Designing an antibody Fv against a Telluria tetracycline repressor-like domain

The target was a tetracycline repressor-like C-terminal domain-containing protein from the Telluria group, and the sequence used may cover just one domain of it. The site was a largely helical surface with a few loop residues.

Target sequence: MNPDKLMIPLTQVLTRHREQILPMLGGKANGNARALLGNDAAMRTLATYSYALLPGLVRLTLKEPVFVDFVMTHRDQILERLLVQ

Starting Fv: VH: DVQLQESGPSLVKPSQTLSLTCSVTGDSISDGYWSWIRKFPGNRLEYMGYVSYSGSTSYNPSLKSRISITRDTSKNQYYLDLNSVTTEDTATYYCANLFRHYWGQGTLVTVSA VL: DIVLTQSPATLSVTPGNSVSLSCRASQSVFGFLHWYQQKSHESPRLLIKAASILASGIPSRFSGSGSGTDFTLSINSVETEDFGMYFCQQLSDGILTFGGGTKLEIK

Predicted starting complex, target first:
């Protein structure tokens, strides 16, 4: 799987669901996002809940392990874009 | 439309194995996390464990010596085996996907001599 | 393990009044806290996901707030159909836990 090919399309889908994802961070405060970034279990949980938000057609071709690994690998970029609005 | 349906015996004798099946329609168990939860007569809920899309499992530590959760992706079913039951295992058992918020209707299992 | 403590254990209310139910976590669960309603002989029904997001089909008189360790479910103008059990549930460290529940009953 080429993760660079996934960055823009997946970031766009995650941004579309921002209002469902941001509450999982526990608020917009930088301390909350920073604490979550440093917690692998919490980040995997965020990724798993976020995967469930993806359209069914996307989930047919993008399997959960690949999506979760993408989020874990690119966690800083993904959270930065979600917090920008 | 996603449906989860529990099936199995409603009465099990002490020391036997409680075995339940969850049949899933409308979604594939080869994707996601598939759980068992039970509700005791006093209305307390207990998370029992899951089997994931990879076949990996995670169990409530209080049950880990007695519980097995397995699946059959060709039938789109997953299973609960709870060994060495006592009357304290009498409960309503639910299958569920807690990340996607699907629940079965529940099945009452009574453990009685 | 993360322990979820719900209070009060029982809450008696006259229909039309508003109530708040508390869930406290023994350590931070970020916003991975969900609220369920369970009536007799029914499966748990999701009310609030991720602390504050109203689930599909749930009346707007339900709302949730909080993050980290302290969470609140609010019901504005309780209706007779709202009586039953309410549970909080967390998944933030790979092991799911439920709170002990709050029974909402008619006063």
């Amino acid at each position: 799987m080429n993760p660079d090919k996934l960055m823009i399309p997946l970031t766009q889908v995650l941004t579309r669901h921002r209002e469902q994802i941001l509450p999982m961070l526990g608020g917009k405060a930088n301390g909350n996002a920073r604490a979550l970034l440093g917690n692998d279990a919490a980040m995997r949980t965020l990724a798993t809940y976020s995967y469930a938000l993806l359209p069914g057609l996307v989930r047919l071709t993008l399997k959960e392990p690949v999506f979760v690994d993408f989020v874990m690998t690119h966690r800083d970029q993904i959270l930065e874009r979600l917090l920008v609005q | 439309d996603v449906q989860l349906q529990e099936s199995g015996p409603s009465l099990v004798k002490p020391s036997q194995t409680l075995s339940l099946t969850c049949s899933v329609t409308g979604d594939s168990i080869s994707d996601g996390y598939w759980s068992w939860i039970r509700k005791f007569p006093g209305n307390r809920l207990e998370y029992m464990g899951y089997v994931s899309y990879s076949g990996s499992t995670s169990y409530n530590p209080s049950l880990k010596s007695r519980i097995s959760i397995t699946r059959d992706t060709s039938k789109n079913q997953y299973y609960l085996d709870l060994n060495s039951v006592t009357t304290e295992d009498t409960a309503t058992y639910y299958c569920a996907n807690l990340f996607r918020h699907y629940w079965g209707q529940g099945t009452l299992v009574t453990v009685s001599a | 393990d993360i322990v979820l403590t719900q209070s009060p254990a029982t809450l008696s209310v006259t229909p039309g009044n508003s109530v708040s139910l508390s869930c406290r976590a023994s350590q931070s669960v970020f916003g991975f806290l969900h609220w369920y309603q369970q009536k007799s002989h029914e499966s748990p029904r999701l009310l609030i996901k991720a602390a504050s997001i109203l689930a599909s089909g749930i009346p707007s008189r339900f709302s949730g707030s909080g993050s980290g360790t302290d969470f609140t479910l609010s019901i504005n103008s309780v209706e007779t159909e709202d009586f039953g059990m309410y549970f909080c549930q967390q998944l933030s460290d790979g092991i799911l836990t439920f709170g002990g529940g709050t029974k909402l009953e008619i006063k």

Binder residues carry H: for the heavy chain or L: for the light chain, while target residues have no prefix. Numbering runs sequentially along each chain and follows no antibody scheme. All structures and effects on binding were computational predictions, and none was measured.

At the start, the light chain lay over the target from Gln20 to Tyr49, and the heavy chain reached from Thr48 to Pro65. Each candidate was built from the running best and compared with it.

H:His101 to Phe was worth a look, because it was predicted to improve binding. This CDR-H3 position only grazed Tyr49 with either ring, so the contacts did not explain the gain. The swap was kept.

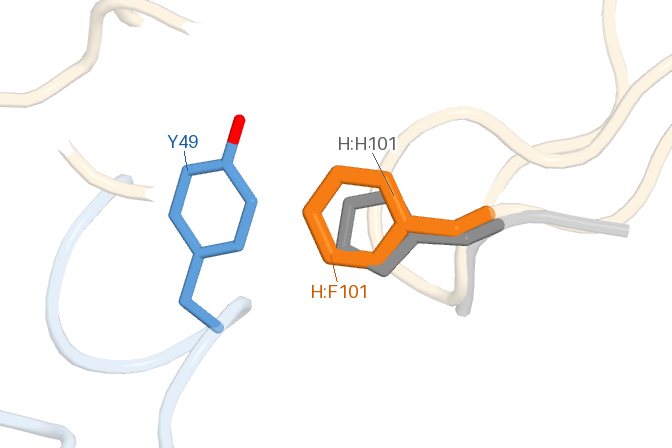
H:His101 to Phe near Tyr49, with the old side chain gray, the new one orange and target residues blue. Dashes in these pictures mark polar contacts in a single prediction; the text goes by what most predictions agree on, which may be fewer bonds.

Two changes were made together: H:Ser52 to Asn and L:Gly94 to Tyr. The predicted outcome for binding was an improvement. H:52, in CDR-H2, had no stable contact either way. In CDR-L3, where glycine had also lacked one, tyrosine lay against Arg44, Thr45 and Thr48 and hydrogen-bonded to Thr48 and the Arg44 backbone. H:Asp27 also gained a salt bridge to Arg59, and the L:Ser92 backbone bonded to Thr45. Tyrosine's ring and hydroxyl seem suited to this polar patch, but the credit could not be divided. Both swaps were kept.

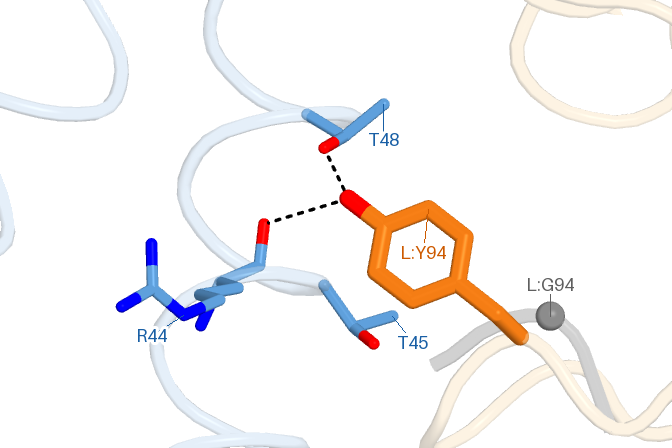
L:Gly94 to Tyr with Arg44, Thr45 and Thr48.

The computed binding call for H:Asp31 to Ser was essentially no change. In CDR-H1, aspartate had packed against and hydrogen-bonded to Tyr51, but sat near the like charge of Glu64. Serine only brushed Tyr51, Arg59 and Glu64. Relief from repulsion may have offset the lost contacts. Aspartate stayed.

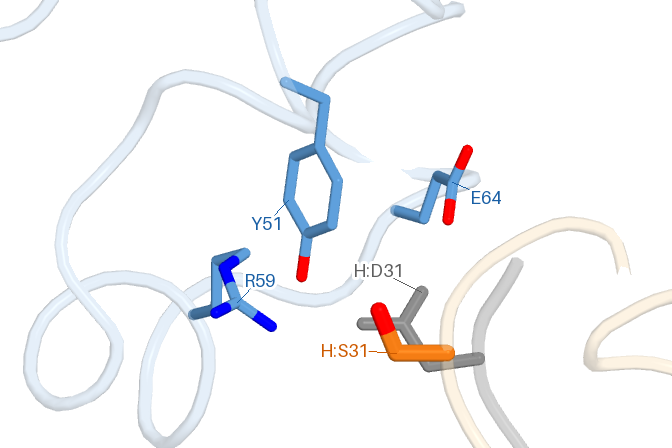
H:Asp31 to Ser with Tyr51, Arg59 and Glu64.

L:Leu96 to Ala merited a look, as it was predicted to strengthen binding. Neither residue made lasting target contact, but the L:Leu91 backbone gained a hydrogen bond to Tyr49. A smaller side chain may have let CDR-L3 settle differently. Alanine joined the running best.

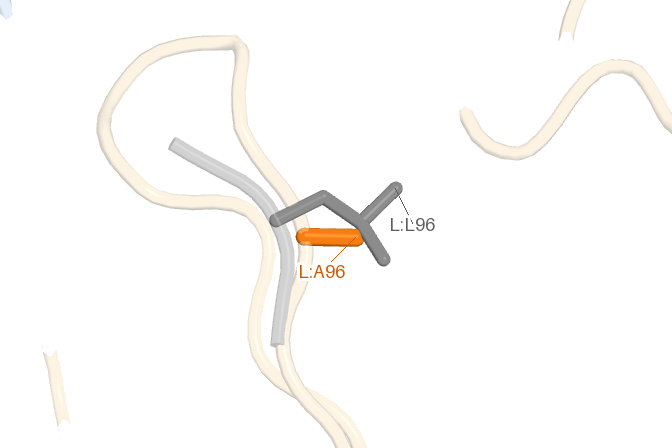
L:Leu96 to Ala, with no target residue close enough to draw.

The binder received L:Gly31 to Ser and L:Tyr94 to Glu. The modelled outcome was a decline in binding. In CDR-L1, glycine's backbone-to-backbone hydrogen bond with Met24 gave way to serine packing on Met24 and bonding to the Pro23 backbone. Glutamate retained none of tyrosine's contacts, despite the positive Arg44 nearby. L:Ala50, L:Ser67 and L:Leu91 also lost their packing. Either swap could have been responsible, and both were dropped.

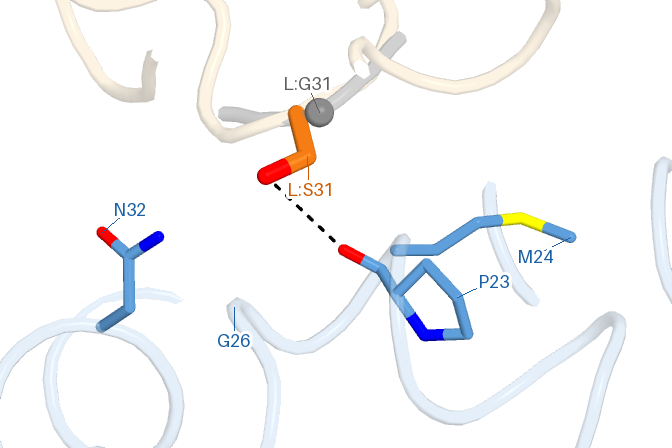
L:Gly31 to Ser with Pro23, Met24, Gly26 and Asn32.

The predicted binding call for H:Phe99 to Leu was a loss. Leucine still lay against Thr48 and Tyr49, and H:Phe101 gained packing on Tyr49. However, H:Arg100 left Ala52, and the hydrogen bonds from L:Lys49 to Gln20 and from L:Leu91 to Tyr49 disappeared. The flat ring at this CDR-H3 position probably seated the interface better than a branched chain. Phenylalanine stayed.

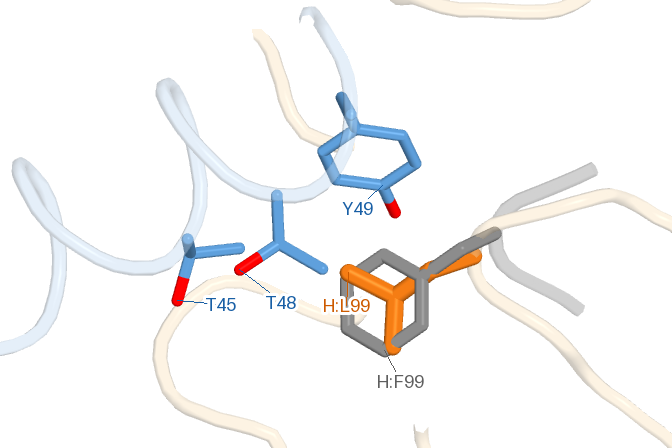
H:Phe99 to Leu with Thr45, Thr48 and Tyr49.

H:Gly32 to Trp was worth a look, because it improved predicted binding. Glycine had offered a backbone hydrogen bond to Glu64, whereas tryptophan spread over Tyr51, Ala52 and Arg59. H:Asp31 no longer sat near Glu64's like charge, although H:Arg100 lost a salt bridge to that residue. A broad indole suits aromatic, methyl and guanidinium neighbors, which likely outweighed the lost polar bonds. The swap was carried forward.

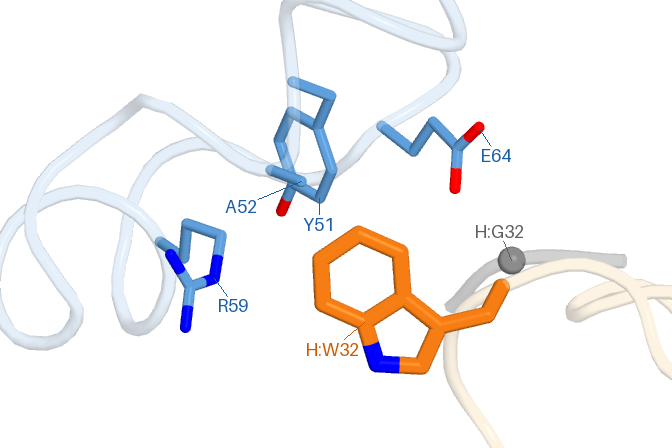
H:Gly32 to Trp with Tyr51, Ala52, Arg59 and Glu64.

A change was made in CDR-H3: H:Arg100 to Val. The computed outcome for binding was a decline. Arginine had rested on Ala52, which the shorter valine scarcely reached. H:Trp32 traded Arg59 for Thr48, H:Tyr33 left Thr48, and H:Asp31 replaced H:Tyr53 against Glu64. Arginine's length may have supported the surrounding heavy-chain loops, and it was retained.

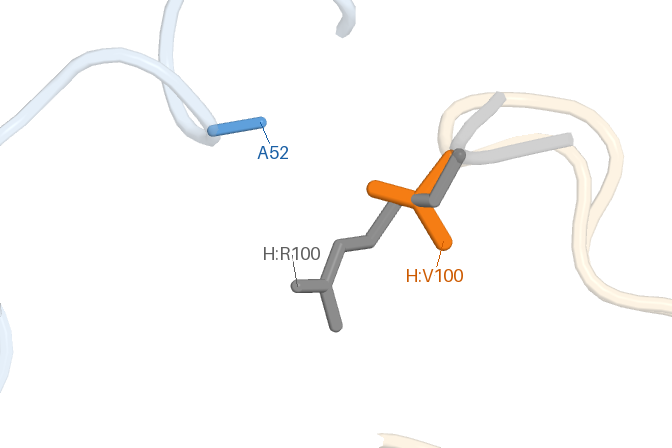
H:Arg100 to Val with Ala52.

The modelled binding call for L:Gly31 to Phe was a large loss. The ring touched Met24, Leu25, Gly26 and Asn32, but the backbone bond to Met24 was gone. L:Ala50 shifted from Pro23 to Met24, while L:Phe32 lost Met24 and L:Ser67 lost Gly26. The side chain apparently prevented a close backbone approach, and its own contacts did not compensate. Glycine stayed.

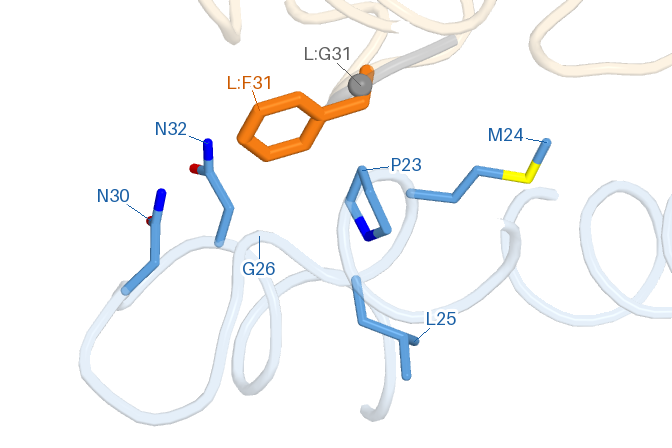
L:Gly31 to Phe with Pro23, Met24, Leu25, Gly26, Asn30 and Asn32.

L:Ser92 to Arg deserved a look, because it was predicted to impair binding. Both residues bonded to Thr45 through the backbone, so the long, charged side chain added no contact. L:Phe30 lost Asn39, L:Ala50 lost Pro23, and L:Leu91 lost its bond to Tyr49, suggesting that the bulk disturbed the light chain's fit. The swap was discarded.

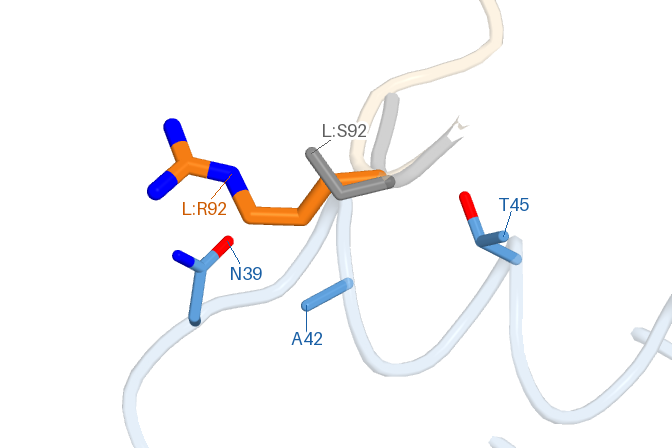
L:Ser92 to Arg with Asn39, Ala42 and Thr45.

A change was made in CDR-L2: L:Ile53 to Val. Predicted binding stayed about the same. Isoleucine had covered Gln20 and Pro23, and the shorter valine held only Pro23. Packing on Gln20 thus appeared to matter little. The running best was unchanged.

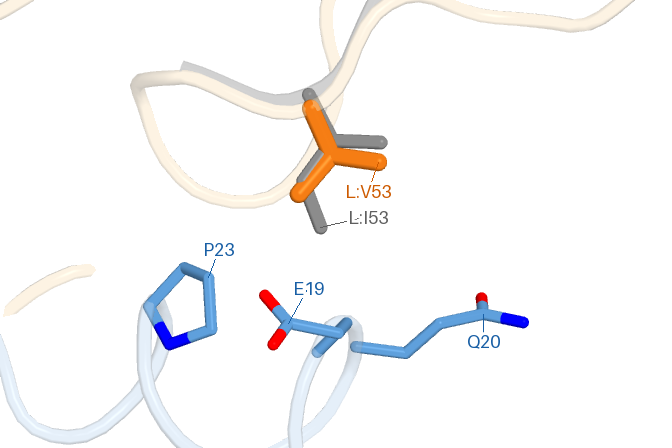
L:Ile53 to Val with Glu19, Gln20 and Pro23.

The computed binding call for L:Asp93 to Asn was no appreciable change. Aspartate had rested against Ala41, while asparagine skimmed Ala41 and Thr45. Neither that packing nor the charge seemed important at this CDR-L3 position. Aspartate remained.

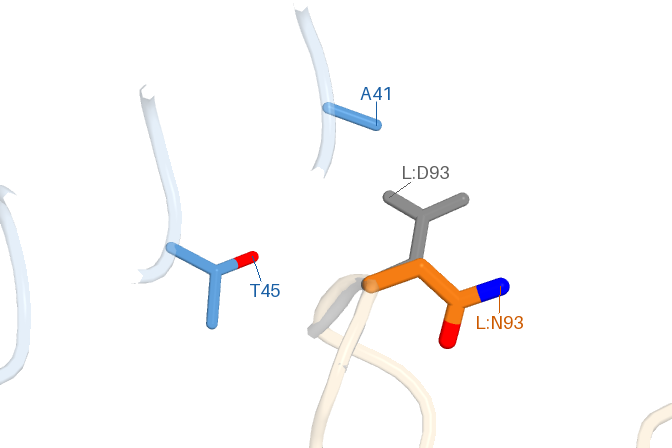
L:Asp93 to Asn with Ala41 and Thr45.

L:Phe30 to Ser was worth a look, because it sharply weakened predicted binding. The CDR-L1 ring had nestled among Ala35, Leu36, Asn39 and Ala42, whereas serine made only glancing contact with Met24, Gly26 and Leu36. H:Asp31 gained contacts with Tyr51 and Glu64, and H:Trp32 lost Arg59. A small polar residue probably left this mostly hydrophobic patch uncovered. Phenylalanine was retained.

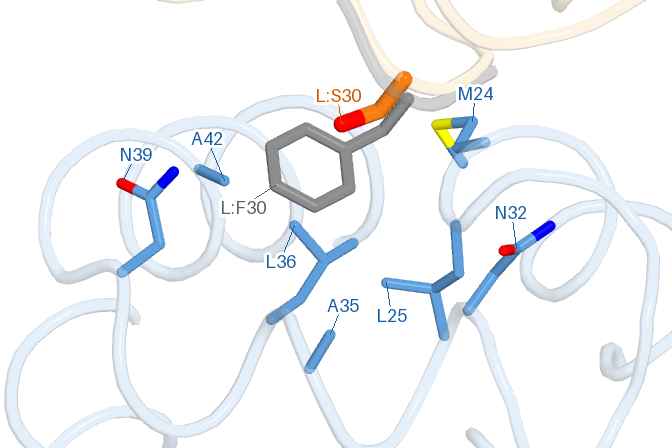
L:Phe30 to Ser with Met24, Leu25, Asn32, Ala35, Leu36, Asn39 and Ala42.

The binder next received H:Phe99 to Asp. The predicted outcome for binding was a steep decline. Phenylalanine had packed against Thr48 and Tyr49, but the variant could not be placed reliably on the target, so its contacts were unknown. Losing the ring and putting a charge in its place would plausibly cost more than leucine did. The swap was dropped.

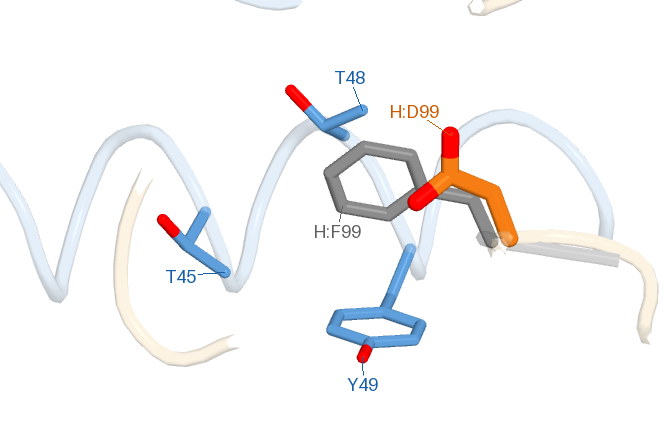
H:Phe99 to Asp, laid onto the earlier design's pose, with Thr45, Thr48 and Tyr49.

The modelled binding call for L:His34 to Val was a loss. This CDR-L1 histidine had both packed against and hydrogen-bonded to Tyr49. Valine hardly reached it and has no polar side-chain group. L:Leu91 lost its own bond to Tyr49, H:Trp32 left Arg59 and L:Ala50 left Pro23, though H:Asp31 gained a salt bridge to Lys63. Tyr49 seemed to favor a polar ring here, and histidine stayed.

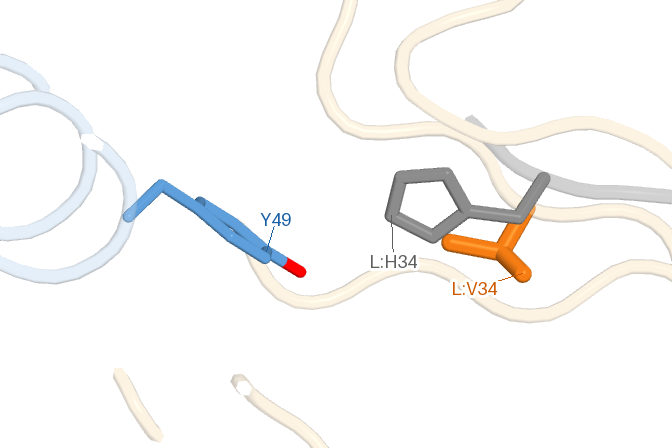
L:His34 to Val with Tyr49.

The paired reversion of H:Trp32 to Gly and L:Tyr94 to Gly merited a look, as it was predicted to weaken binding. H:32 gave up Tyr51, Ala52 and Arg59 for its old backbone bond to Glu64, and L:94 kept only a faint touch on Thr45. H:Asp31 formed a salt bridge with Arg59, but L:Phe30, L:Leu91 and L:Asp93 lost packing. The result agreed with tryptophan's earlier gain and left tyrosine's share unresolved. Both aromatics were retained.

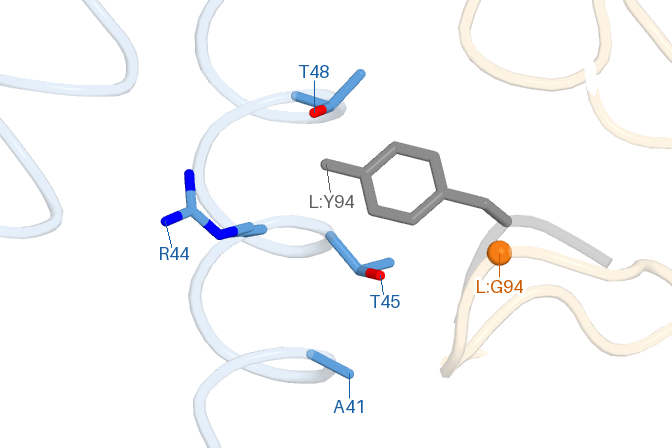
L:Tyr94 to Gly with Ala41, Arg44, Thr45 and Thr48.

Another change was made in CDR-L2: L:Ile53 to Leu. The computed outcome for binding was about level. Leucine covered Gln20 and Pro23 as isoleucine had. Together with valine, this suggested a position tolerant of different aliphatic shapes. Isoleucine stayed.

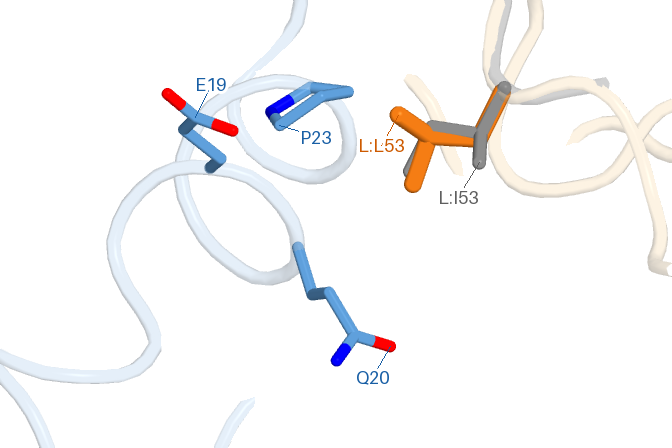
L:Ile53 to Leu with Glu19, Gln20 and Pro23.

The predicted binding call for L:Gly31 to Ala was a large loss. Alanine packed on Met24 but lacked glycine's backbone bond to it. L:Ala50 came off Pro23 and L:Ser67 off Gly26, while H:Asp31 gained a salt bridge to Lys63. Serine and phenylalanine had cost the same bond and packing, so even a methyl group seemed too much here. Glycine was retained.

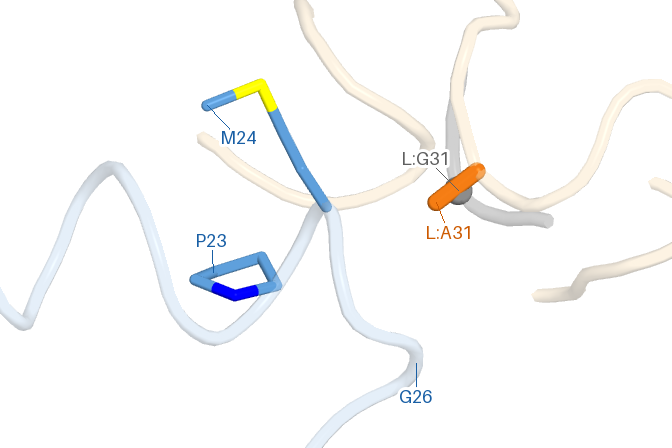
L:Gly31 to Ala with Pro23, Met24 and Gly26.

The best design overall combined H:Gly32 to Trp, H:Ser52 to Asn, H:His101 to Phe, L:Gly94 to Tyr and L:Leu96 to Ala. It was predicted to bind far better than the starting Fv, with a confidently modelled interface.

Final Fv: VH: DVQLQESGPSLVKPSQTLSLTCSVTGDSISDWYWSWIRKFPGNRLEYMGYVNYSGSTSYNPSLKSRISITRDTSKNQYYLDLNSVTTEDTATYYCANLFRFYWGQGTLVTVSA VL: DIVLTQSPATLSVTPGNSVSLSCRASQSVFGFLHWYQQKSHESPRLLIKAASILASGIPSRFSGSGSGTDFTLSINSVETEDFGMYFCQQLSDYIATFGGGTKLEIK

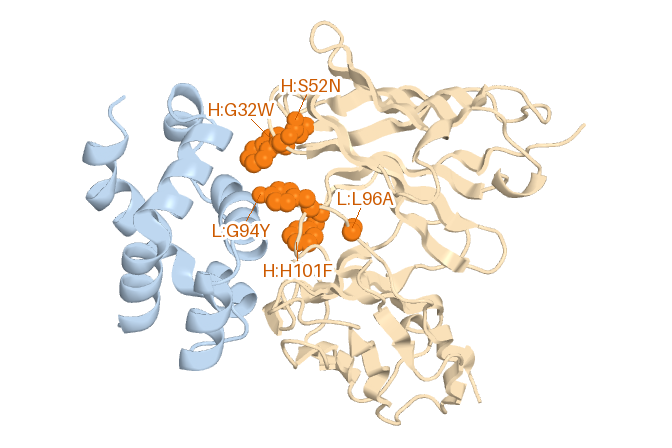
The whole final complex, with the target pale blue, the binder pale orange and side chains that differ from the start as orange spheres.

For this target, the predictions favored aromatic side chains along the helical surface: L:Phe30 at Ala35, Leu36 and Ala42, H:Phe99 at Thr48 and Tyr49, and H:Trp32 over Tyr51, Ala52 and Arg59. They also favored glycine at L:31 for the backbone bond to Met24, a hydrogen-bonding ring at L:34 for Tyr49, and arginine's reach at H:100. L:Tyr94 fitted the patch around Arg44 but was never varied alone, and L:Phe32 packed broadly but was never swapped. H:Phe101 and L:Ala96 helped with little or no direct contact, while H:31, L:53 and L:93 tolerated the modest swaps tried. The predictions argued against any side chain at L:31, a bulky charged residue at L:92, and replacing the contacting rings with smaller or charged residues.